# Fitting an antibody Fv to a helical face of a DUF2007 protein

A helical surface that mixes oily and polar side chains poses a double problem: a binder must cover the hydrocarbon while leaving nearby polar groups with partners or access to water. Here the surface belongs to a DUF2007 domain-containing protein from Gammaproteobacteria, and the binder is an antibody Fv.

Target sequence: MKPVYHPQNTIEAHLIRGMLAQQGIECVIQGEYLQGGLGELPMAGTLAVLVSENTFDSAREIIASYEQSLLA

Starting design: VH: QVQLVESGPALVKPTQTLTLTCSFSGFSLTTGGYLDSWIRQPPGKALEWLALIHVLFVKHYSSSLKTRLTISKDTSKSQVVLTMTNMDPVDTATYYCARMDIRLSGNEEGSTLWGRGTLVTVSS VL: QPVLTQPPSASGTPGQRVTISCSGSSSNDGIHDVSWYQQVPGTAPKLLIYGKNNRPSGVPDRFSGSKSATSASLAISGLQSEDEADYYCAAWDVSEDLIGVFGGGTKLTVL

Computed backbone of the complex, before any changes:
């Protein structure tokens, strides 16, 4: 799984997920918490959209189109 | 300046299909920084969110109404359209379109804008 | 089905501070980005508070918001007669899709 985008908020993350899903690309929205091997508390606040390596290039094309639309 | 205006008002008979158009003026529908939504409010009752659409055609619908709703966007006409099938008297409400900044970065007209609302009455 | 619960009414006299609560139900695991809207009867809703405690340009600083894990509050200090309106909390449910949710609304009366 590789990160393809770092959304500013959860709304943007779920819009990206919708854009990827329209093309049959599954993703995972990773955020808020990580549990370390020492039982440490999860890290908070960082969102990432992750896709498989097989779909990374296709996902990046879709996200590039979205990023261009923000410049309009 | 920037405005959203719903079509109507409308009088619809039970079982008929409602089509509402939100017309935008004062800015383009091609930017990807916004969501466009429909919300309704029955007389004397709470606001109810219905649907959203993004310029790259991501769409989401109210889970209770999703089989009855279709949202679409025509950027060449500066319009967002809502279609709702099988209308019933309980669907009588004021219907609003709204535009929302996805990143909540602006503090002016671009943060969230609402149309004036349009009354839809469903009656025999 | 996500539910945001508000008291149906609230009241105060001019100059007082009033708070309006917004609390989640047991289905609120995916609720995000609470905001507050003011609706004067016969008009469209107007955004008052978004995010944790951000005010759009033109909203007086006597309106403020606070938030905990499953609840939010709108506070109005220095209550004025023009504050008499309906107030709605709103949020996004992202548990499966991206779905907007409104609270039931609170009718504020200025006595």
């Amino acid at each position: 799984m590789k990160p393809v985008y770092h959304p500013q908020n959860t709304i943007e993350a779920h819009l990206i997920r919708g854009m990827l899903a329209q093309q049959g690309i599954e993703c995972v929205i990773q955020g808020e918490y990580l549990q370390g091997g020492l039982g440490e508390l999860p890290m908070a606040g960082t969102l990432a959209v992750l896709v498989s390596e097989n779909t990374f290039d296709s996902a990046r094309e879709i996200i590039a189109s979205y990023e261009q639309s923000l410049l309009a | 300046q920037v405005q959203l205006v719903e079509s109507g008002p409308a009088l619809v008979k039970p079982t008929q299909t409602l089509t509402l158009t939100c017309s935008f003026s004062g800015f383009s529908l091609t930017t990807g920084g916004y969501l466009d939504s429909w919300i309704r409010q029955p007389p004397g009752k709470a606001l109810e969110w219905l649907a959203l659409i993004h310029v790259l055609f991501v769409k989401h619908y109210s889970s209770s109404l999703k089989t009855r709703l279709t949202i679409s966007k025509d950027t060449s006409k500066s319009q967002v359209v809502l279609t709702m099938t099988n209308m019933d008297p309980v669907d009588t409400a004021t219907y609003y379109c709204a535009r929302m900044d996805i990143r909540l970065s602006g503090n002016e007209e671009g943060s969230t804008l609402w149309g004036r609302g349009t009354l839809v009455t469903v009656s025999s | 089905q996500p539910v945001l619960t508000q008291p149906p009414s609230a009241s105060g006299t001019p100059g007082q501070r009033v708070t309006i609560s917004c609390s989640g139900s047991s289905s609120n695991d995916g609720i995000h980005d609470v905001s507050w809207y003011q609706q004067v009867p016969g008009t469209a809703p107007k955004l008052l508070i978004y995010g944790k405690n951000n005010r759009p340009s033109g909203v007086p600083d006597r309106f403020s918001g606070s938030k905990s894990a499953t609840s939010a509050s709108l506070a109005i200090s220095g209550l004025q007669s023009e504050d008499e309106a309906d107030y709605y909390c709103a949020a996004w449910d992202v548990s499966e899709d991206l779905i907007g949710v409104f609270g039931g609304g609170t009718k504020l009366t200025v006595l």

Nothing here is measured: structures and outcomes alike are computed predictions. Numbering runs sequentially along each chain. Binder residues are marked VH or VL, and all others belong to the target.

At the start, VH CDR-H2 lies against target L15, G18, M19, Q22 and Y66, while CDR-H3 meets Q8, N9, E12 and L15. VL covers T10, I11, H14 and L15.

## VH F to D at position 57

VH F57, in CDR-H2, only grazes target Q22. Relative to the starting design, the swap is predicted to favor complex formation, and this variant becomes the running best.

Aspartate grazes Q22 too, so contacts do not explain the gain. A largely exposed position may simply suit a well-hydrated side chain better than a phenyl ring.

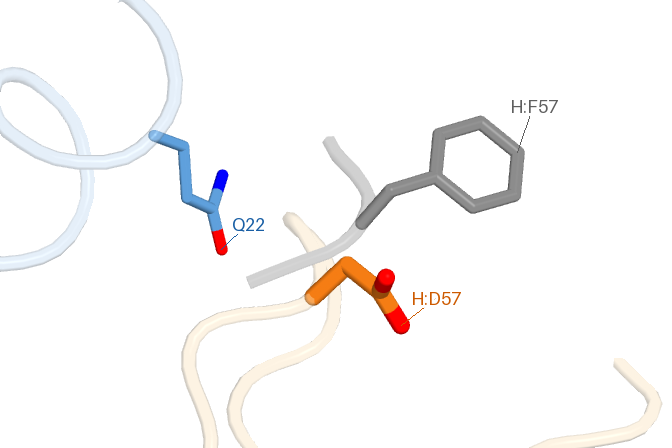
VH F to D at position 57 beside target Q22, with the old side chain gray, the new one orange and target residues blue. Here and below, any dashes link polar atoms that lie close in one sampled model; the text counts only contacts that most of the models share.

## VH T to R at position 30, V to F at 58, I to K at 102

VH T30 brushes target A72. VH V58 rests on L15, G18 and M19, its backbone hydrogen-bonded to Q22. VH I102 lies against E12 and L15 and makes a backbone hydrogen bond to N9. The predicted consequence for complex formation is a large loss.

VH R30 finds no steady partner, and VH F58 touches only M19 and Q22. VH K102 bonds to Y66 and pairs with E12, while VH R103 loses its own E12 salt bridge. Uncovering L15 at two positions may be costly, though no swap is isolated.

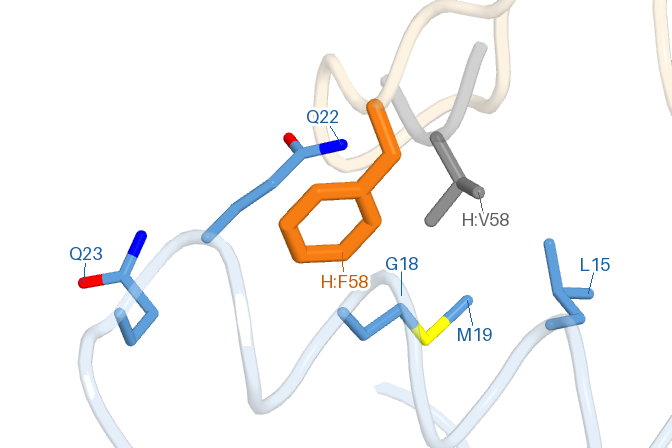
VH V to F at position 58, with target L15, G18, M19, Q22 and Q23.

## VL D to Y at position 29

VL D29, in CDR-L1, has no steady target contact. The swap yields a binder predicted to be about equivalent to the running best, which stays.

Tyrosine just reaches target Y33, probably burying too little surface to matter.

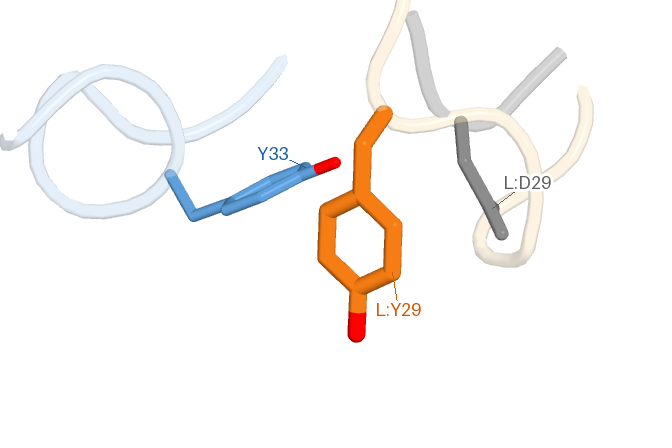
VL D to Y at position 29, near target Y33.

## VH G to D at position 32, D to Y at 57, R to A at 103

VH G32 shares a backbone-to-backbone hydrogen bond with target S69, and VH D57 skims Q22. VH R103 lies along Q8, E12 and L70 and forms a salt bridge with E12. Predicted affinity falls sharply.

VH D32 contacts S69 and L70, but its bond to S69 is no longer between backbones. VH Y57 still skims Q22. VH A103 is too short to replace arginine's contacts, and VH I102 slips off E12 and L15. Any of the three swaps could contribute.

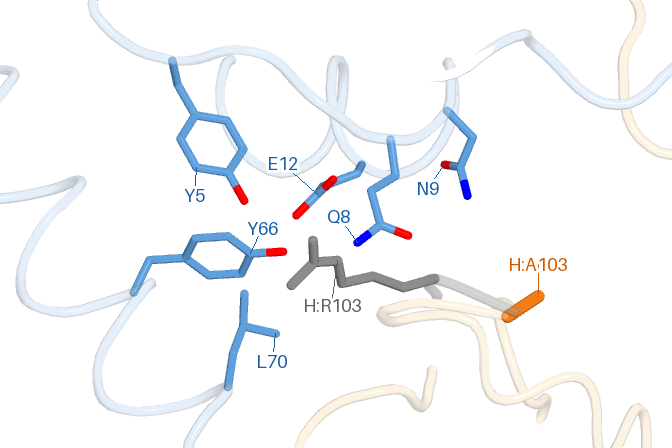
VH R to A at position 103, with target Y5, Q8, N9, E12, Y66 and L70.

## VH D to E at position 57, L to F at 104; VL L to F at 98

VH D57 and VH L104 lightly touch target Q22 and N9, respectively, while VL L98 sits on I11 and L15. With these swaps installed, the binder is expected to be roughly equivalent, and the running best stands.

Both VH positions remain marginal. VL F98 keeps I11 and L15 and adds H14, suggesting that this patch accepts either hydrophobic shape.

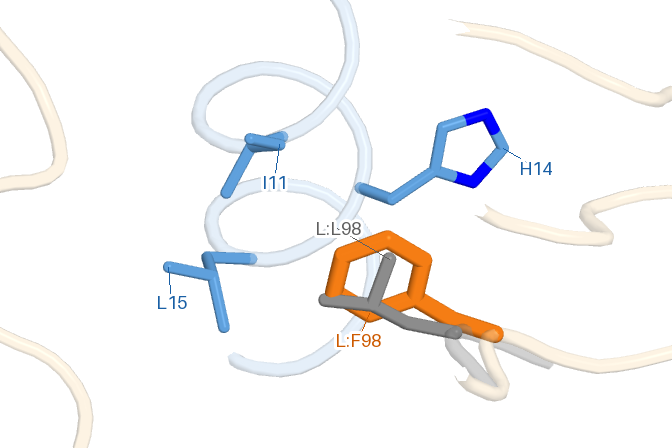
VL L to F at position 98, with target I11, H14 and L15.

## VH D to V at position 36, L to M at 56, G to A at 110

VH L56 leans on target M19 and Y66, whereas VH D36 and VH G110 make no steady target contact. Relative to the running best, the swaps are predicted to favor complex formation, and all three are carried forward.

VH M56 keeps both partners, adds S65 and recovers a backbone hydrogen bond to Q22 seen in the starting design. VH R103 gains a hydrogen bond to Y5. Flexible methionine may fit better between the helices, but VH V36 and VH A110, still without steady contacts, could help by shaping their loops.

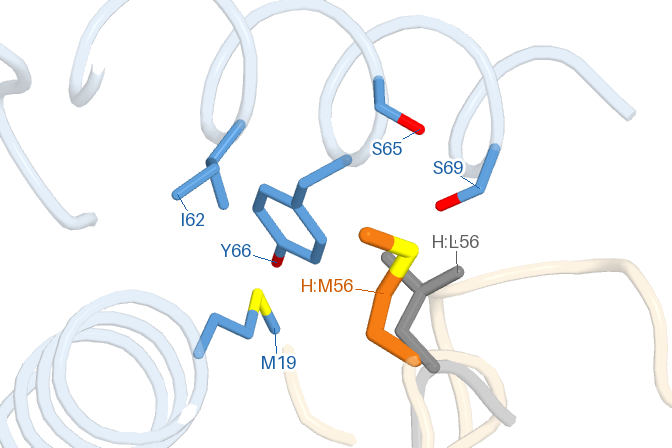
VH L to M at position 56, with target M19, I62, S65, Y66 and S69.

## VH H to L at position 54

VH H54 spans target L15, M19 and Y66. The modelled consequence for complex formation is a loss, and the swap is dropped.

Leucine reaches only L15. VH V55 picks up Y66, but VH V58 loses L15 and its bond to Q22. A flat ring seems to bridge this surface better than a branched chain.

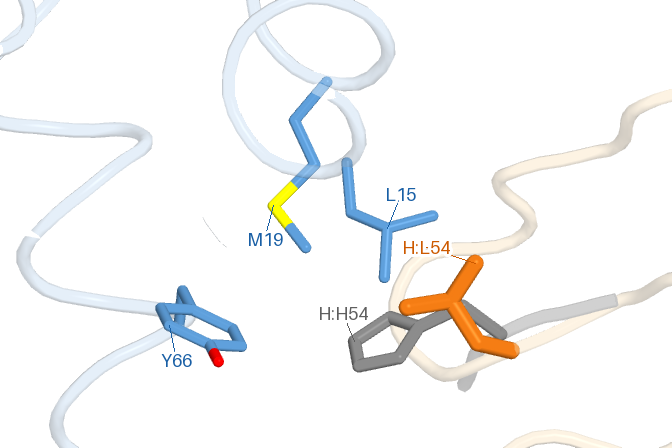
VH H to L at position 54, with target L15, M19 and Y66.

## VH T to S at position 30, L to V at 35; VL H to N at 32

VH T30 brushes target S69 and A72, VH L35 now only grazes L15, and VL H32 rests on T10. These swaps yield a binder of similar predicted strength and are not kept.

VH S30 remains peripheral, VH V35 settles on L15, and VL N32 hydrogen-bonds to T10, while VL D33 leaves I11. Small gains and losses may cancel.

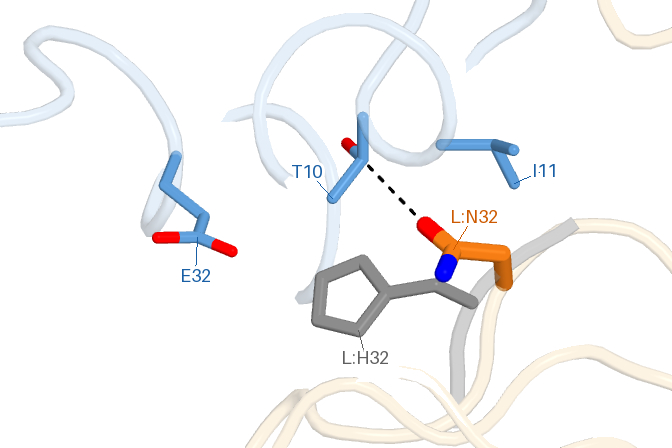
VL H to N at position 32, with target T10, I11 and E32.

## VH T to I at position 31, V to H at 58, S to L at 105

VH T31 contacts target A72, and VH S105 skims Q8. VH V58 covers L15, G18 and M19 and bonds to Q22. Predicted affinity drops steeply.

VH I31 keeps A72, and VH L105 reaches I11. VH H58 bonds to Q22 but leaves L15, while the bonds from VH M56 to Q22 and VH R103 to Y5 vanish. As with phenylalanine, an aromatic ring at VH 58 may crowd the helix near G18, although other swaps accompany it both times.

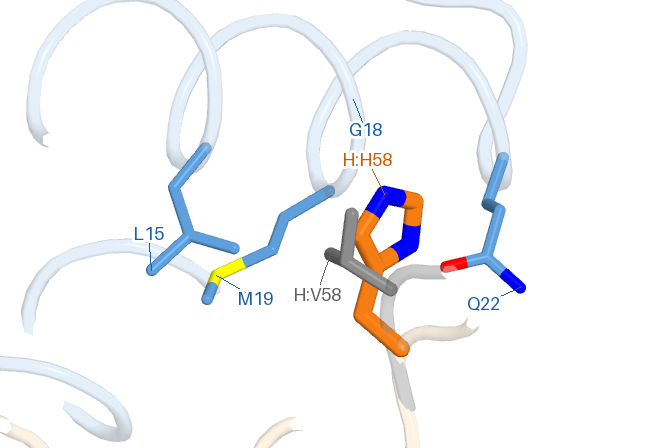
VH V to H at position 58, with target L15, G18, M19 and Q22.

## VH T to N at position 30; VL V to S at 94, L to D at 98

VH T30 sits at the rim by target S69 and A72. In CDR-L3, VL V94 covers T10 and H14, and VL L98 covers I11 and L15. With these swaps installed, the binder is expected to be far inferior.

VH N30 brushes S69, neither new VL residue holds a steady contact, and the Fv shifts on the target. The likely cause is lost hydrophobic cover, since serine is small and aspartate is costly to bury against hydrocarbon.

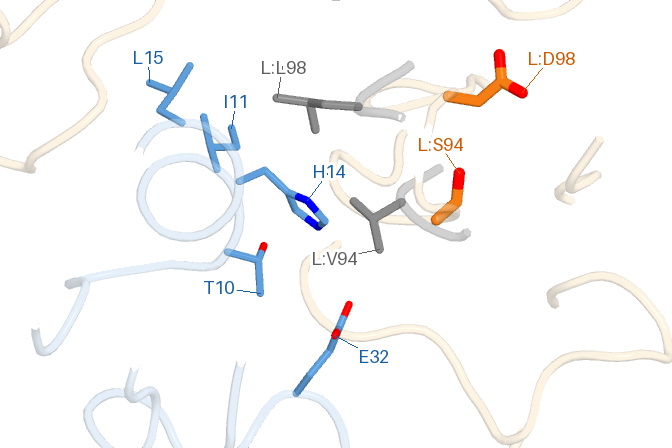
VL V to S at position 94 and L to D at 98, with target T10, I11, H14, L15 and E32.

## VH G to D at position 32, V to F at 55; VL K to Y at 52

VH G32 bonds to the backbone of target S69, VH V55 grazes the same residue, and VL K52 has no steady partner. Relative to the running best, the swaps are predicted to strongly disfavor complex formation.

VH F55 gains Y66 and L70, and VL Y52 gains G39 and L41, but VH D32 loses the backbone bond. Both variants with this aspartate fare badly, hinting that the close approach to S69 suits glycine.

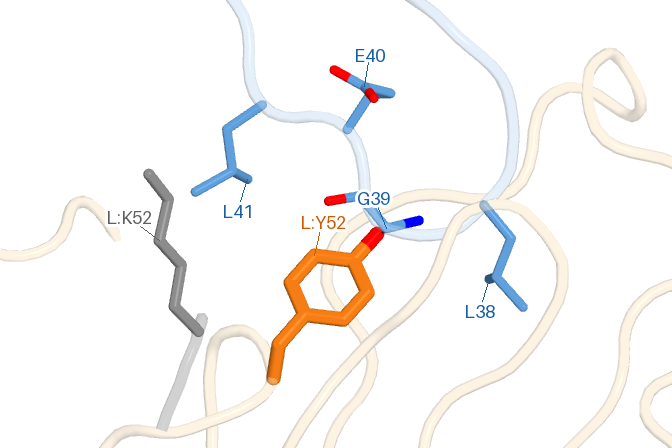
VL K to Y at position 52, with the old binder laid onto the new pose beside target L38, G39, E40 and L41.

## VL H to N at position 32

VL H32, which rests on target T10, now changes alone. The predicted consequence for complex formation is no clear difference, and histidine stays.

This time asparagine makes no steady contact, and VH H54 loses M19. Neither contact appears decisive by itself.

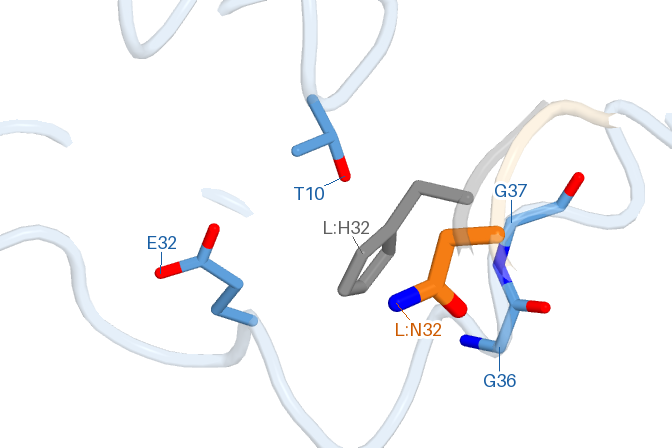
VL H to N at position 32, with target T10, E32, G36 and G37.

## VH L to F at position 35, H to F at 54, S to L at 105

VH L35 grazes target L15, VH H54 spans L15, M19 and Y66, and VH S105 skims Q8. The swaps yield a binder predicted to roughly match the running best, which is retained.

VH F35 meets L15 and VH L105 meets N9, while VH R103 loses Y5 and Q8. Unlike leucine, phenylalanine at VH 54 keeps all three partners, supporting the inference that ring shape matters there.

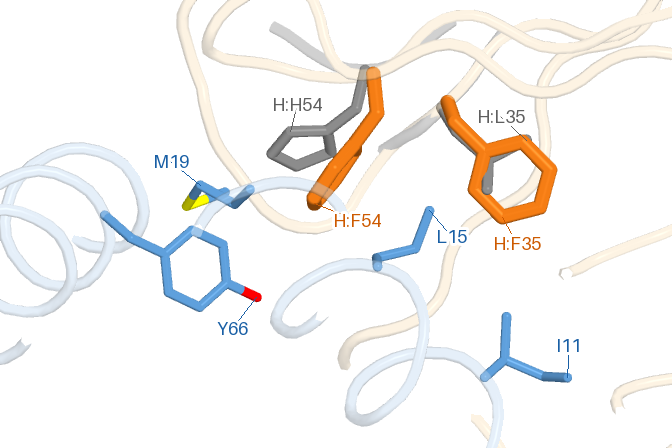
VH H to F at position 54 and L to F at 35, with target I11, L15, M19 and Y66.

## VH D to S at position 57, V to P at 58, R to I at 103

VH D57 skims target Q22, and VH V58 contacts L15, G18, M19 and Q22. VH R103 engages Y5, Q8, E12 and L70. Predicted affinity stays about the same, and the swaps are set aside.

Compact VH P58 touches G18 and Q22, while VH S57 takes over L15 and M19 and bonds to the L15 backbone. VH I103 lies against Q8 and E12 without a salt bridge. That charge pair therefore seems replaceable in this combination, perhaps because isoleucine preserves packing that alanine cannot.

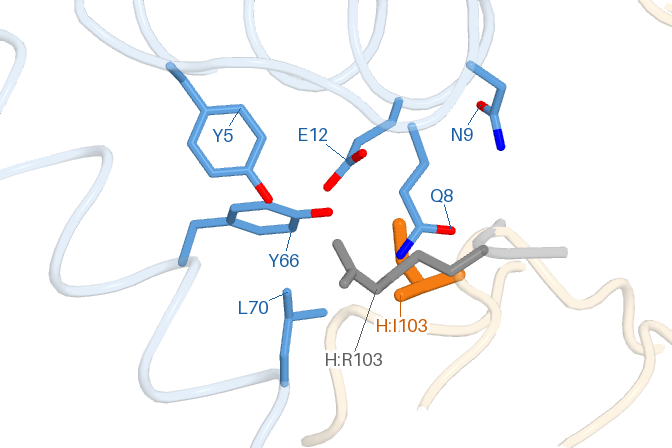
VH R to I at position 103, with target Y5, Q8, N9, E12, Y66 and L70.

## VH E to H at position 108

VH E108, in CDR-H3, makes no steady target contact. With histidine installed, the binder is expected to be about equivalent, and the running best stands.

Histidine finds no partner either, which probably explains the indifference, although VH I102 loses its contact with E12.

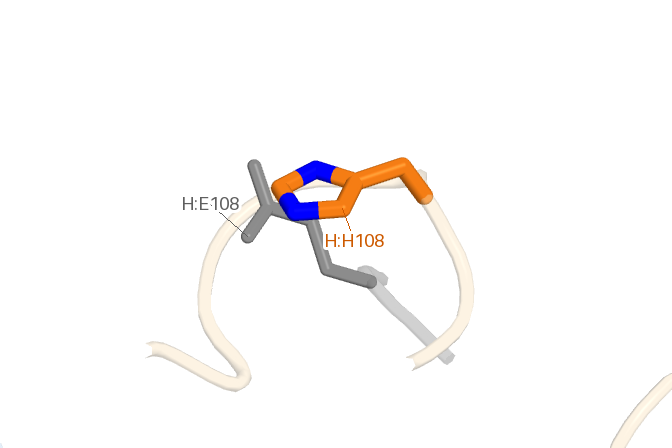
VH E to H at position 108, with no target residue close enough to be drawn.

## What the target asks of a binder

The best design overall carries four VH swaps: D to V at position 36, L to M at 56, F to D at 57 and G to A at 110. It is predicted to bind far better than the start, with a confidently modelled interface.

Final design: VH: QVQLVESGPALVKPTQTLTLTCSFSGFSLTTGGYLVSWIRQPPGKALEWLALIHVMDVKHYSSSLKTRLTISKDTSKSQVVLTMTNMDPVDTATYYCARMDIRLSGNEEASTLWGRGTLVTVSS VL: QPVLTQPPSASGTPGQRVTISCSGSSSNDGIHDVSWYQQVPGTAPKLLIYGKNNRPSGVPDRFSGSKSATSASLAISGLQSEDEADYYCAAWDVSEDLIGVFGGGTKLTVL

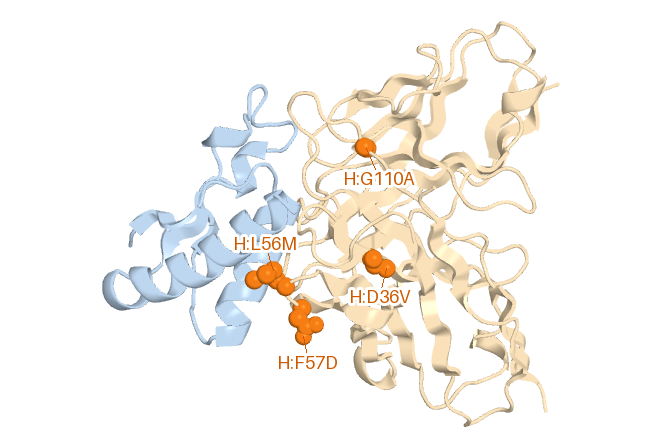
The final complex, with the target pale blue, the binder pale orange and side chains that differ from the start as orange spheres.

The predictions favor continuous cover of target I11, L15, M19 and Y66. In CDR-H2, that means an aromatic ring at VH 54, a flexible hydrophobic chain such as methionine at VH 56, a polar residue at VH 57 and a compact one at VH 58. Hydrophobic side chains at VH 102, VL 92, VL 94 and VL 98 complete the patch. At its edges, glycine at VH 32 bonds to the S69 backbone, and arginine at VH 103 suits E12 and Y5, though isoleucine is tolerated in one combination.

The predictions disfavor leucine at VH 54. Less certainly, because these swaps come in groups, they also disfavor aromatic rings at VH 58, aspartate at VH 32, lysine at VH 102, alanine at VH 103 and small or charged replacements at VL 94 and VL 98. New contacts at the rim do not appear to repay disturbing the center.